# Nanobody mutations against an actinomycete ferritin

The target was a ferritin from Actinomycetes, a member of the family of iron-storage proteins.

Target sequence: MKMSEDLEVGFGRQITREFGSAMLYRQLAIELELRDLPGMASWMRAHATEELGHADRLIAHLVARGNHPLIGDITVPSIKADNVTELFEIALEAEQEISEAIRELYRLAEEQGDIDSRPTIDWFISEQIEEEDTVGEIVGRLRMVEEDGSGLLRIDAELASSGA

Starting nanobody: QVQLQESGGGLVQAGGSLRLSCAAAGRTSSIRAVGWFRQAPGKEREFVGTMGWYLGVTYYADSVKGRFIISRDNAKNTVYLQMNSLKPEDTAVYYCAAKVLSRDRSSEYQYWGQGTQVTVSS

Here is the predicted structure of the unmutated complex.
């Protein structure tokens, strides 16, 4: 059964946000590469790929329901960060934006009585809890080293091995 | 330290439109979201809507959904509140507020503008 037009538009906006998130992670990777932190950059690129998978999961749901997913305009904001910690704080904020958008999509589906979307939205709710936790932990560790070079290089090496 | 300045308030007839601006200055690179709030005389301050800074995610209070639109101009560090189909109950002082990057992952808005009066006459 096709979802309502309002919910279809809501899912389309979410698909666009997931692509936007992928582009943001790619920009963050560029910023880290320019700072000679290739392990952190690799981690960001891996997460950009994961966000593309998130968009694909939403697209698959709409197509399976007989709806017509539309990708909207994507704007990648200018990244202005003073240090490495702020780059990951930007990633955390972006994840929090997505988490709020997923909560709104859940509320819209409930308002529309759309039960068939629950497994998909529930998956994203759980995924966002894990995403915020993962990025938040990295932010916490970066705050601990306070931009110390050896600390940054240690975290860089760790993320190089875990981004696969 | 972020400074916020609202503008664009005024008197408008019911059914009319008005656009508020929230200009941000200072360390604007730390902004993670801009929210709009309003407070009518004798009432508690009420959430109107918010926009995330990096992905542009918007969320609105039910009372304004479909009538109010938040947008931004990245080049000017300015967030707008387009208010359409205004009703007398929209009369209030409107505040913009910013959440900034912080250590405690607080959901609180840390910086507030001084407010701009919107009056909707019948």
């Amino acid at each position: 059964m096709k979802m309502s037009e309002d919910l279809e538009v809501g899912f389309g906006r979410q698909i666009t946000r997931e692509f936007g998130s992928a582009m943001l992670y790619r920009q963050l990777a560029i910023e880290l590469e320019l700072r000679d932190l290739p392990g952190m950059a690799s981690w960001m690129r891996a997460h950009a790929t994961e966000e593309l998978g998130h968009a694909d999961r939403l697209i698959a749901h709409l197509v399976a329901r007989g709806n017509h997913p539309l990708i909207g305009d994507i704007t990648v904001p200018s990244i202005k960060a003073d240090n490495v910690t702020e780059l990951f704080e930007i990633a955390l904020e972006a994840e929090q934006e997505i988490s709020e958008a997923i909560r709104e999509l859940y509320r819209l589906a409930e308002e529309q009585g759309d039960i068939d979307s629950r497994p998909t939205i529930d998956w994203f709710i759980s995924e966002q809890i894990e995403e915020e936790d993962t990025v938040g932990e990295i932010v916490g560790r970066l705050r601990m080293v306070e931009e110390d070079g050896s600390g940054l290089l240690r975290i860089d090496a760790e993320l190089a091995s875990s981004g696969a | 330290q972020v400074q916020l300045q609202e503008s664009g308030g005024g008197l408008v007839q019911a059914g009319g439109s008005l656009r508020l601006s929230c200009a941000a200055a200072g360390r604007t690179s730390s902004i993670r979201a801009v929210g709009w709030f309003r407070q009518a005389p004798g009432k508690e301050r009420e959430f109107v809507g918010t926009m995330g800074w990096y992905l542009g995610v918007t969320y609105y209070a039910d009372s304004v959904k479909g009538r109010f639109i938040i947008s931004r101009d990245n080049a000017k560090n300015t967030v707008y509140l387009q208010m359409n189909s205004l009703k007398p109950e929209d009369t209030a002082v409107y505040y913009c507020a910013a959440k900034v990057l912080s250590r405690d992952r607080s959901s609180e808005y840390q910086y507030w503008g001084q407010g701009t009066q919107v009056t909707v006459s019948s």

The site was mostly helical, comprising target R17, S21 and L24 and a glutamate-rich stretch from E86 to E104, bordered by a loop from P77 to D82. Numbering ran sequentially along each chain, without an antibody scheme. All structures and outcomes were computed, not measured. Each mutant was built on and compared with the parent, the best nanobody so far.

## CDR2 and its flanking loops

L55D+G56E placed acids in CDR2. Binder L55 had rested against target S21, A94, E97 and I98, and both it and G56 had made backbone hydrogen bonds to target E97. The predicted outcome for engagement of the target was a large loss. No reliable pose emerged, plausibly because the acids were repelled by target E97 and were costly to bury.

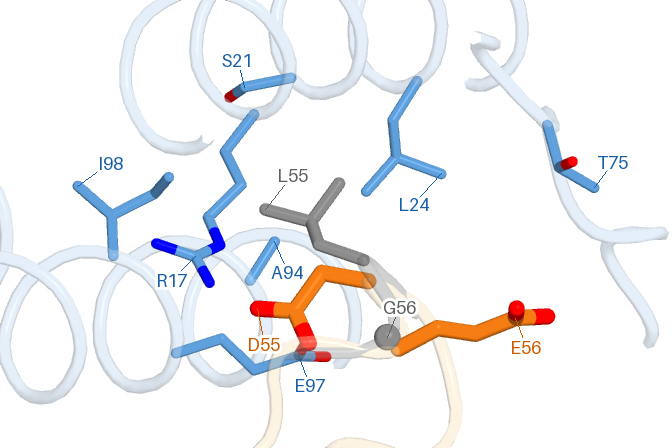
L55D+G56E is laid onto the parent's pose, with old side chains gray, new ones orange, and target residues, including S21, E97 and I98, blue. Each close-up shows one of several predicted models, with close polar atoms joined by dashes; the text counts only contacts that most of the models share.

L55I+R103K exchanged the same leucine for its isomer and replaced binder R103, which had a backbone hydrogen bond to target R143. The binding outlook was likely positive, and this mutant became the parent. Binder I55 kept the leucine's contacts and added target R17, while K103 found no lasting partner. Isoleucine may have fitted better between the helices, although neither mutation was tested alone.

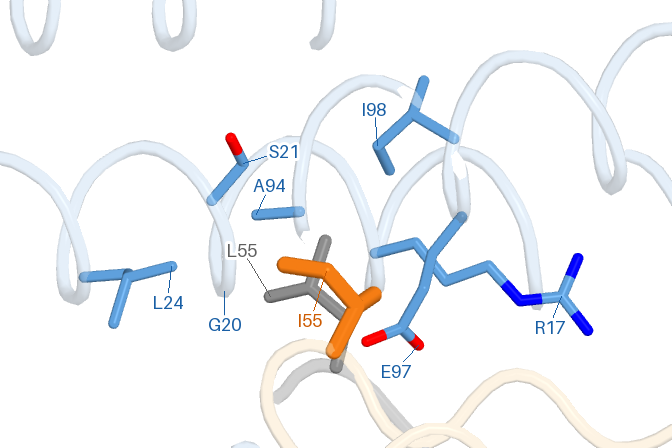
L55I is shown among target R17, S21, A94, E97 and I98.

S29F+I55L enlarged binder S29, which lay against target K80 from CDR1, and returned I55, a neighbor of target R17, to leucine. There was reason to expect much weaker binding, so the parent stayed. Binder F29 touched target K80 and D82, but L55 did not reach target R17. That fitted a preference for isoleucine, though the phenylalanine could have shared the blame.

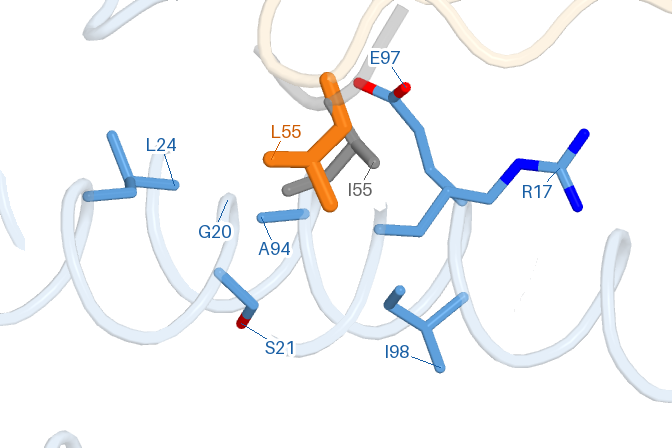
I55L is shown among target R17, S21, A94 and I98.

Y54R+I55R put arginines at the CDR2 tip, where binder Y54 had leaned on target I90 and E93, and I55 had sat between the helices. The computed call was that binding was sharply down. The complex could not be modelled reliably, suggesting that long, charged side chains did not suit this partly nonpolar patch, despite the acids around it.

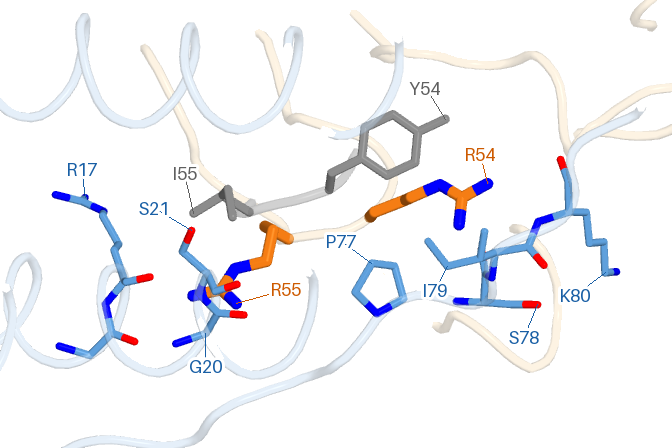
Y54R+I55R is laid onto the parent's pose near target R17, S21, P77 and K80.

R27A+V57H removed binder R27's salt bridges to target D82 and E86 and replaced V57, which had contacted target E97 and A101. The predicted result was a heavy loss of engagement. With no dependable pose, lost charge pairing could not be distinguished from possible crowding by the histidine.

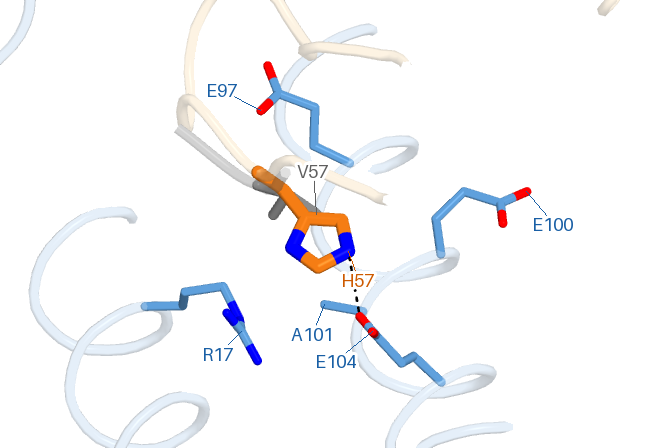
V57H is shown near target R17, E97, A101 and E104.

## The acidic helix and its edges

S29N+L101R changed binder S29, beside target K80, and L101 in CDR3, which had only grazed target E89, I90 and E93. The outlook for binding was likely positive, and both mutations were carried forward. Binder R101 formed a salt bridge with target E86 and lay against E89. Binder N29 still touched target K80, and Y59 gained contact with target E100. Charge pairing seemed the likeliest explanation, but it was not isolated.

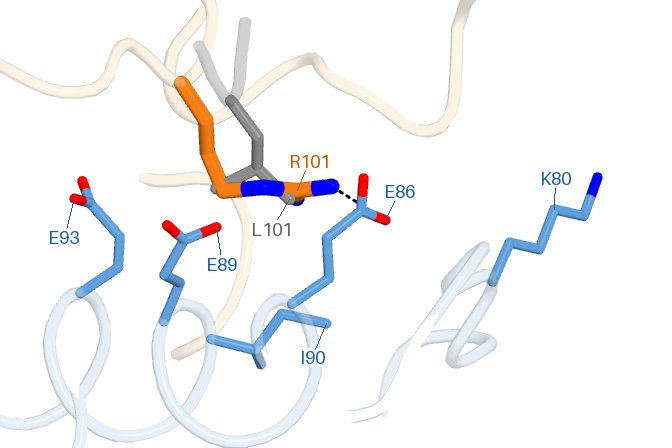
L101R is shown with target E86, E89, I90 and E93.

G52S+R101Q added a side chain at binder G52, which had skimmed target E97, and neutralized the arginine paired with target E86. Binding was expected to be far weaker. Binder Q101 retained only packing against target E89. Binder S52 hydrogen-bonded to target E97, but G56 and V57 lost their backbone bonds to it. The serine may have disrupted a better arrangement, alongside the loss of charge.

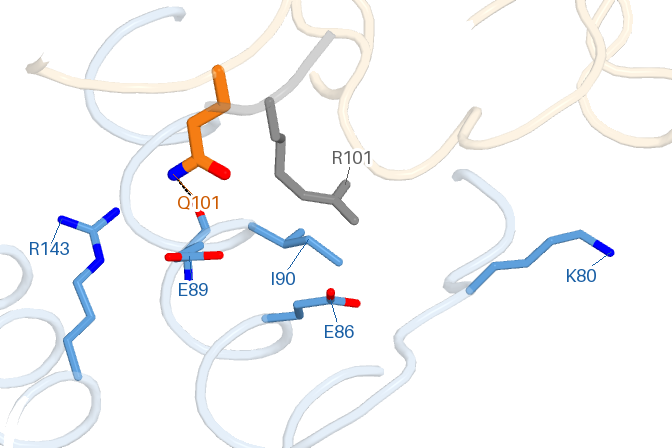
R101Q is shown with target K80, E86, E89 and I90.

N29W+K103E altered binder N29, next to target K80, and K103, which lacked a stable contact. The modelled call was roughly flat binding, and the parent was retained. Binder W29 added packing and a hydrogen bond with target D82, E103 brushed target R143, and Y54 lost its packing against target E93. Either these peripheral positions were tolerant or the changes offset each other.

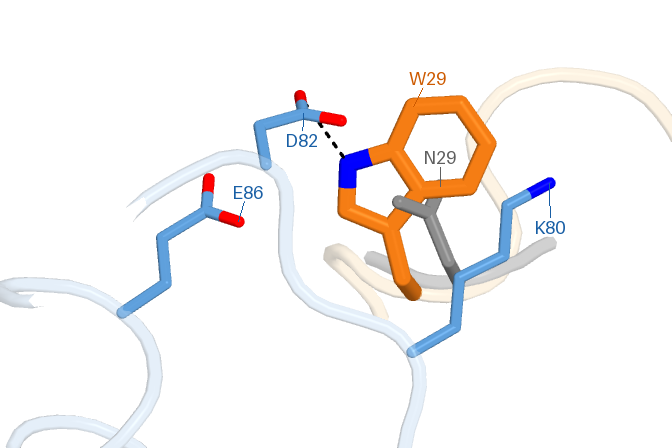
N29W is shown beside target K80, D82 and E86.

R101Y+R105S replaced binder R101, paired with target E86, and R105, which had touched and hydrogen-bonded to target Q96. The predicted outcome for engagement was a large loss. Binder Y101 lay against target E89 without a salt bridge, and S105 had no persistent contact. New contacts elsewhere with target K80 and T75 did not compensate, suggesting that positive charge in CDR3 suited this acidic helix.

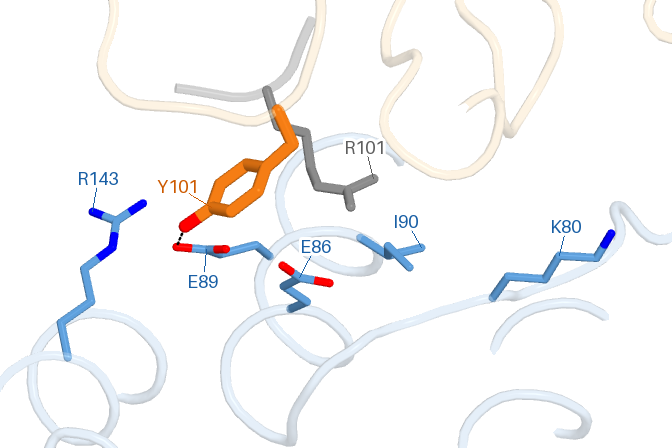
R101Y is shown with target E86, E89, I90 and R143.

## Around target E93 and E97

V57T+K103R put a hydroxyl on binder V57, which had nestled against target R17, E97 and A101, and restored arginine at the unengaged K103. The binding outlook was likely neutral, so neither mutation was kept. Binder T57 traded packing for a hydrogen bond to target R17 while preserving its backbone bond to E97. Binder R103 met the like-charged target R143, and Y54 and Y59 lost contact with target P77 and E100, respectively. Gains and costs may have cancelled.

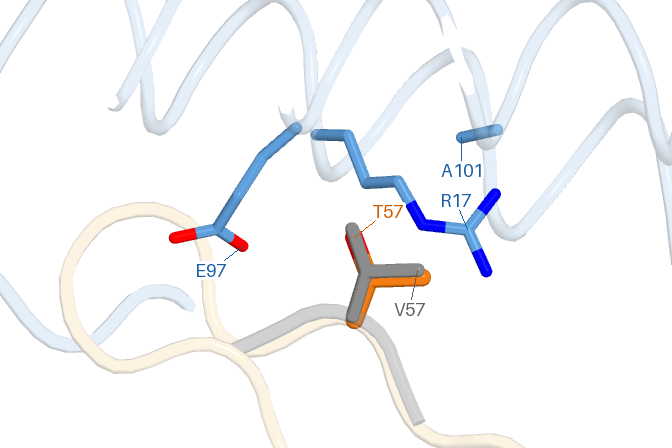
V57T is shown with target R17, E97 and A101.

G56N+R105K changed binder G56, bonded through its backbone to target E97, and R105, the partner of target Q96. There was reason to expect much weaker binding. Binder N56 kept the backbone bond, but K105 did not hold target Q96, and R101 lost its bridge to target E86. A loosened CDR3 or strain from replacing the flexible glycine could have been responsible.

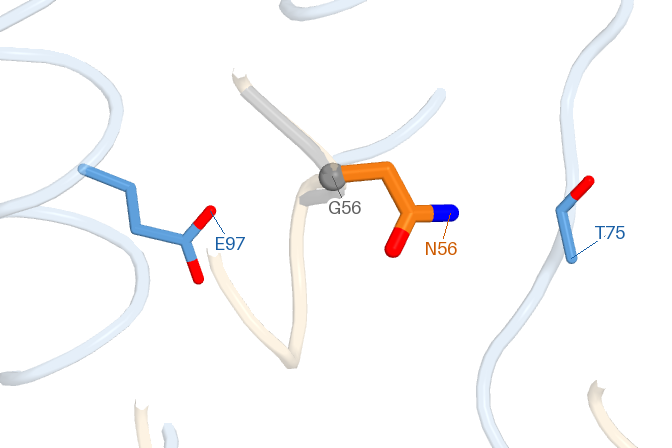
G56N is shown near target T75 and E97.

Y54L+G56Y replaced the same glycine and binder Y54, which had contacted target P77, I90 and E93. The prediction put binding steeply down. Binder L54 sat against target I90, E93 and A94. Binder Y56 reached target T75, but both it and V57 lacked their former backbone bonds to target E97. Bulk at position 56 may have distorted the turn.

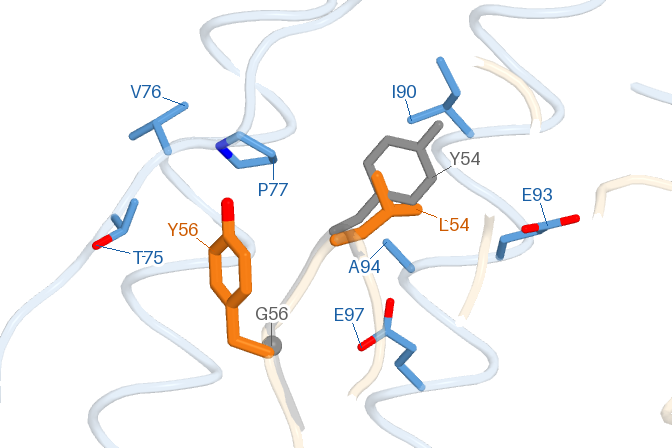
Y54L+G56Y is shown with target T75, P77, I90, E93 and E97.

R32L+G52D removed binder R32's salt bridge to target E93 and put an acid at G52, close to target E97. The computed outcome was a severe loss of engagement. No trustworthy pose was found. Both mutations made the binder more negative, which probably worked against it on this surface.

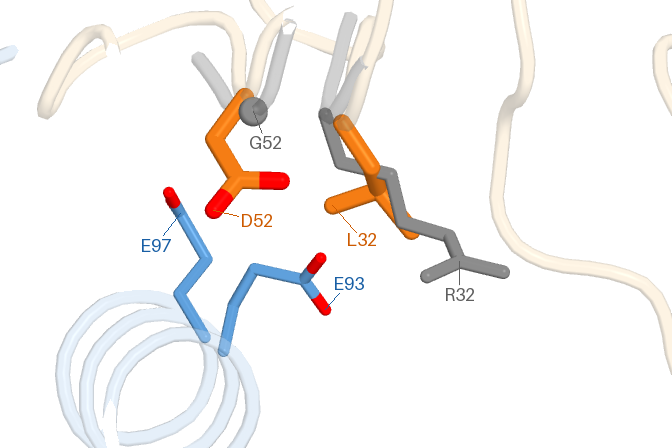
R32L+G52D is laid onto the parent's pose beside target E93 and E97.

G56I+V57Q enlarged neighboring binder residues whose backbones had hydrogen-bonded to target E97. The predicted binding outlook was strongly negative. The pose was too uncertain to interpret, but branched isoleucine may have been unable to adopt the glycine's backbone shape.

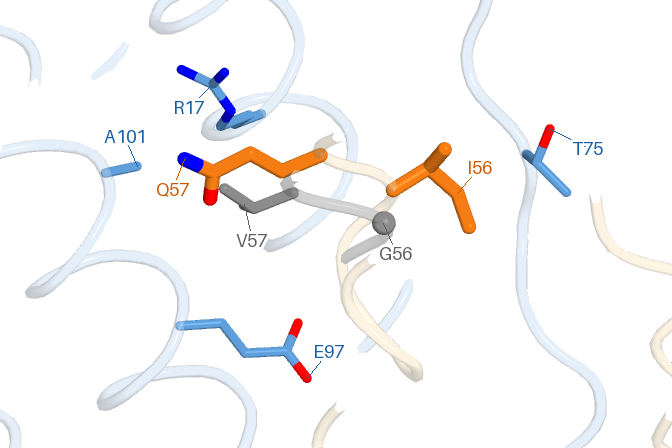
G56I+V57Q is shown near target R17, T75, E97 and A101.

Y54H+Y59F changed binder Y54, against target P77, I90 and E93, and Y59, which had lain on target E100 and E104 and hydrogen-bonded to the A101 backbone. There was reason to expect stronger binding, and this mutant became the parent. Binder H54 touched target I90, E93 and A94, kept its backbone bond to E97, and gained a hydrogen bond to E93. Binder F59 preserved the packing without a hydroxyl, while R101 left target E86 for salt bridges with E89 and E93. A compact polar ring may have suited position 54, though the credit could not be divided.

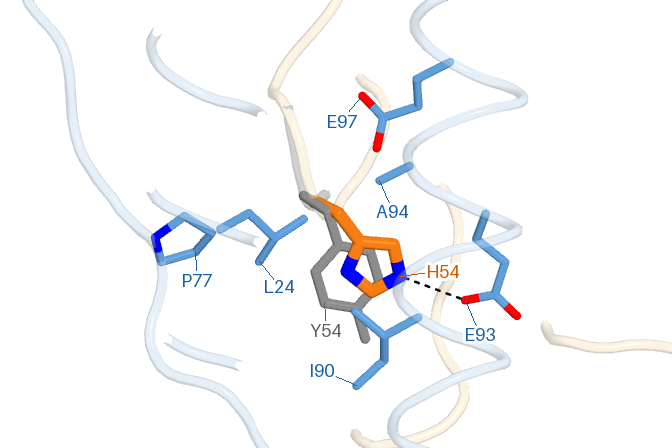
Y54H is shown with target P77, I90, E93, A94 and E97.

## The interface as a whole

The best design carried S29N+Y54H+L55I+Y59F+L101R+R103K and was predicted to bind far better than the start.

Final sequence: QVQLQESGGGLVQAGGSLRLSCAAAGRTNSIRAVGWFRQAPGKEREFVGTMGWHIGVTFYADSVKGRFIISRDNAKNTVYLQMNSLKPEDTAVYYCAAKVRSKDRSSEYQYWGQGTQVTVSS

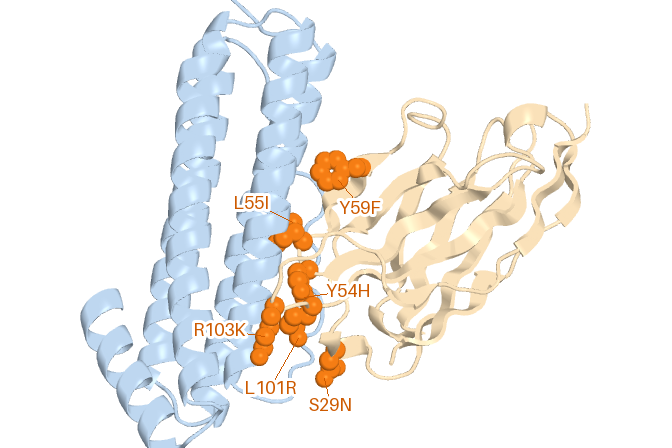
The final complex is shown with the target pale blue, the binder pale orange, and side chains that differ from the start as orange spheres.

The predictions favored a CDR2 whose backbone, from W53 to V57, hydrogen-bonded to target E97, with glycines retained at binder positions 52 and 56. Around this core they favored histidine at 54 toward target E93, isoleucine at 55 between the helices, a small branched residue at 57, and an aromatic ring at 59. Arginine at binder 101 suited the target's glutamates, while positions 29 and 103 appeared more permissive.

Because mutations came in pairs, these preferences remained inferences. The predictions argued against charged residues at the CDR2 tip, side chains in place of its glycines, and removal of the binder's arginines at 27, 32, 101 or 105.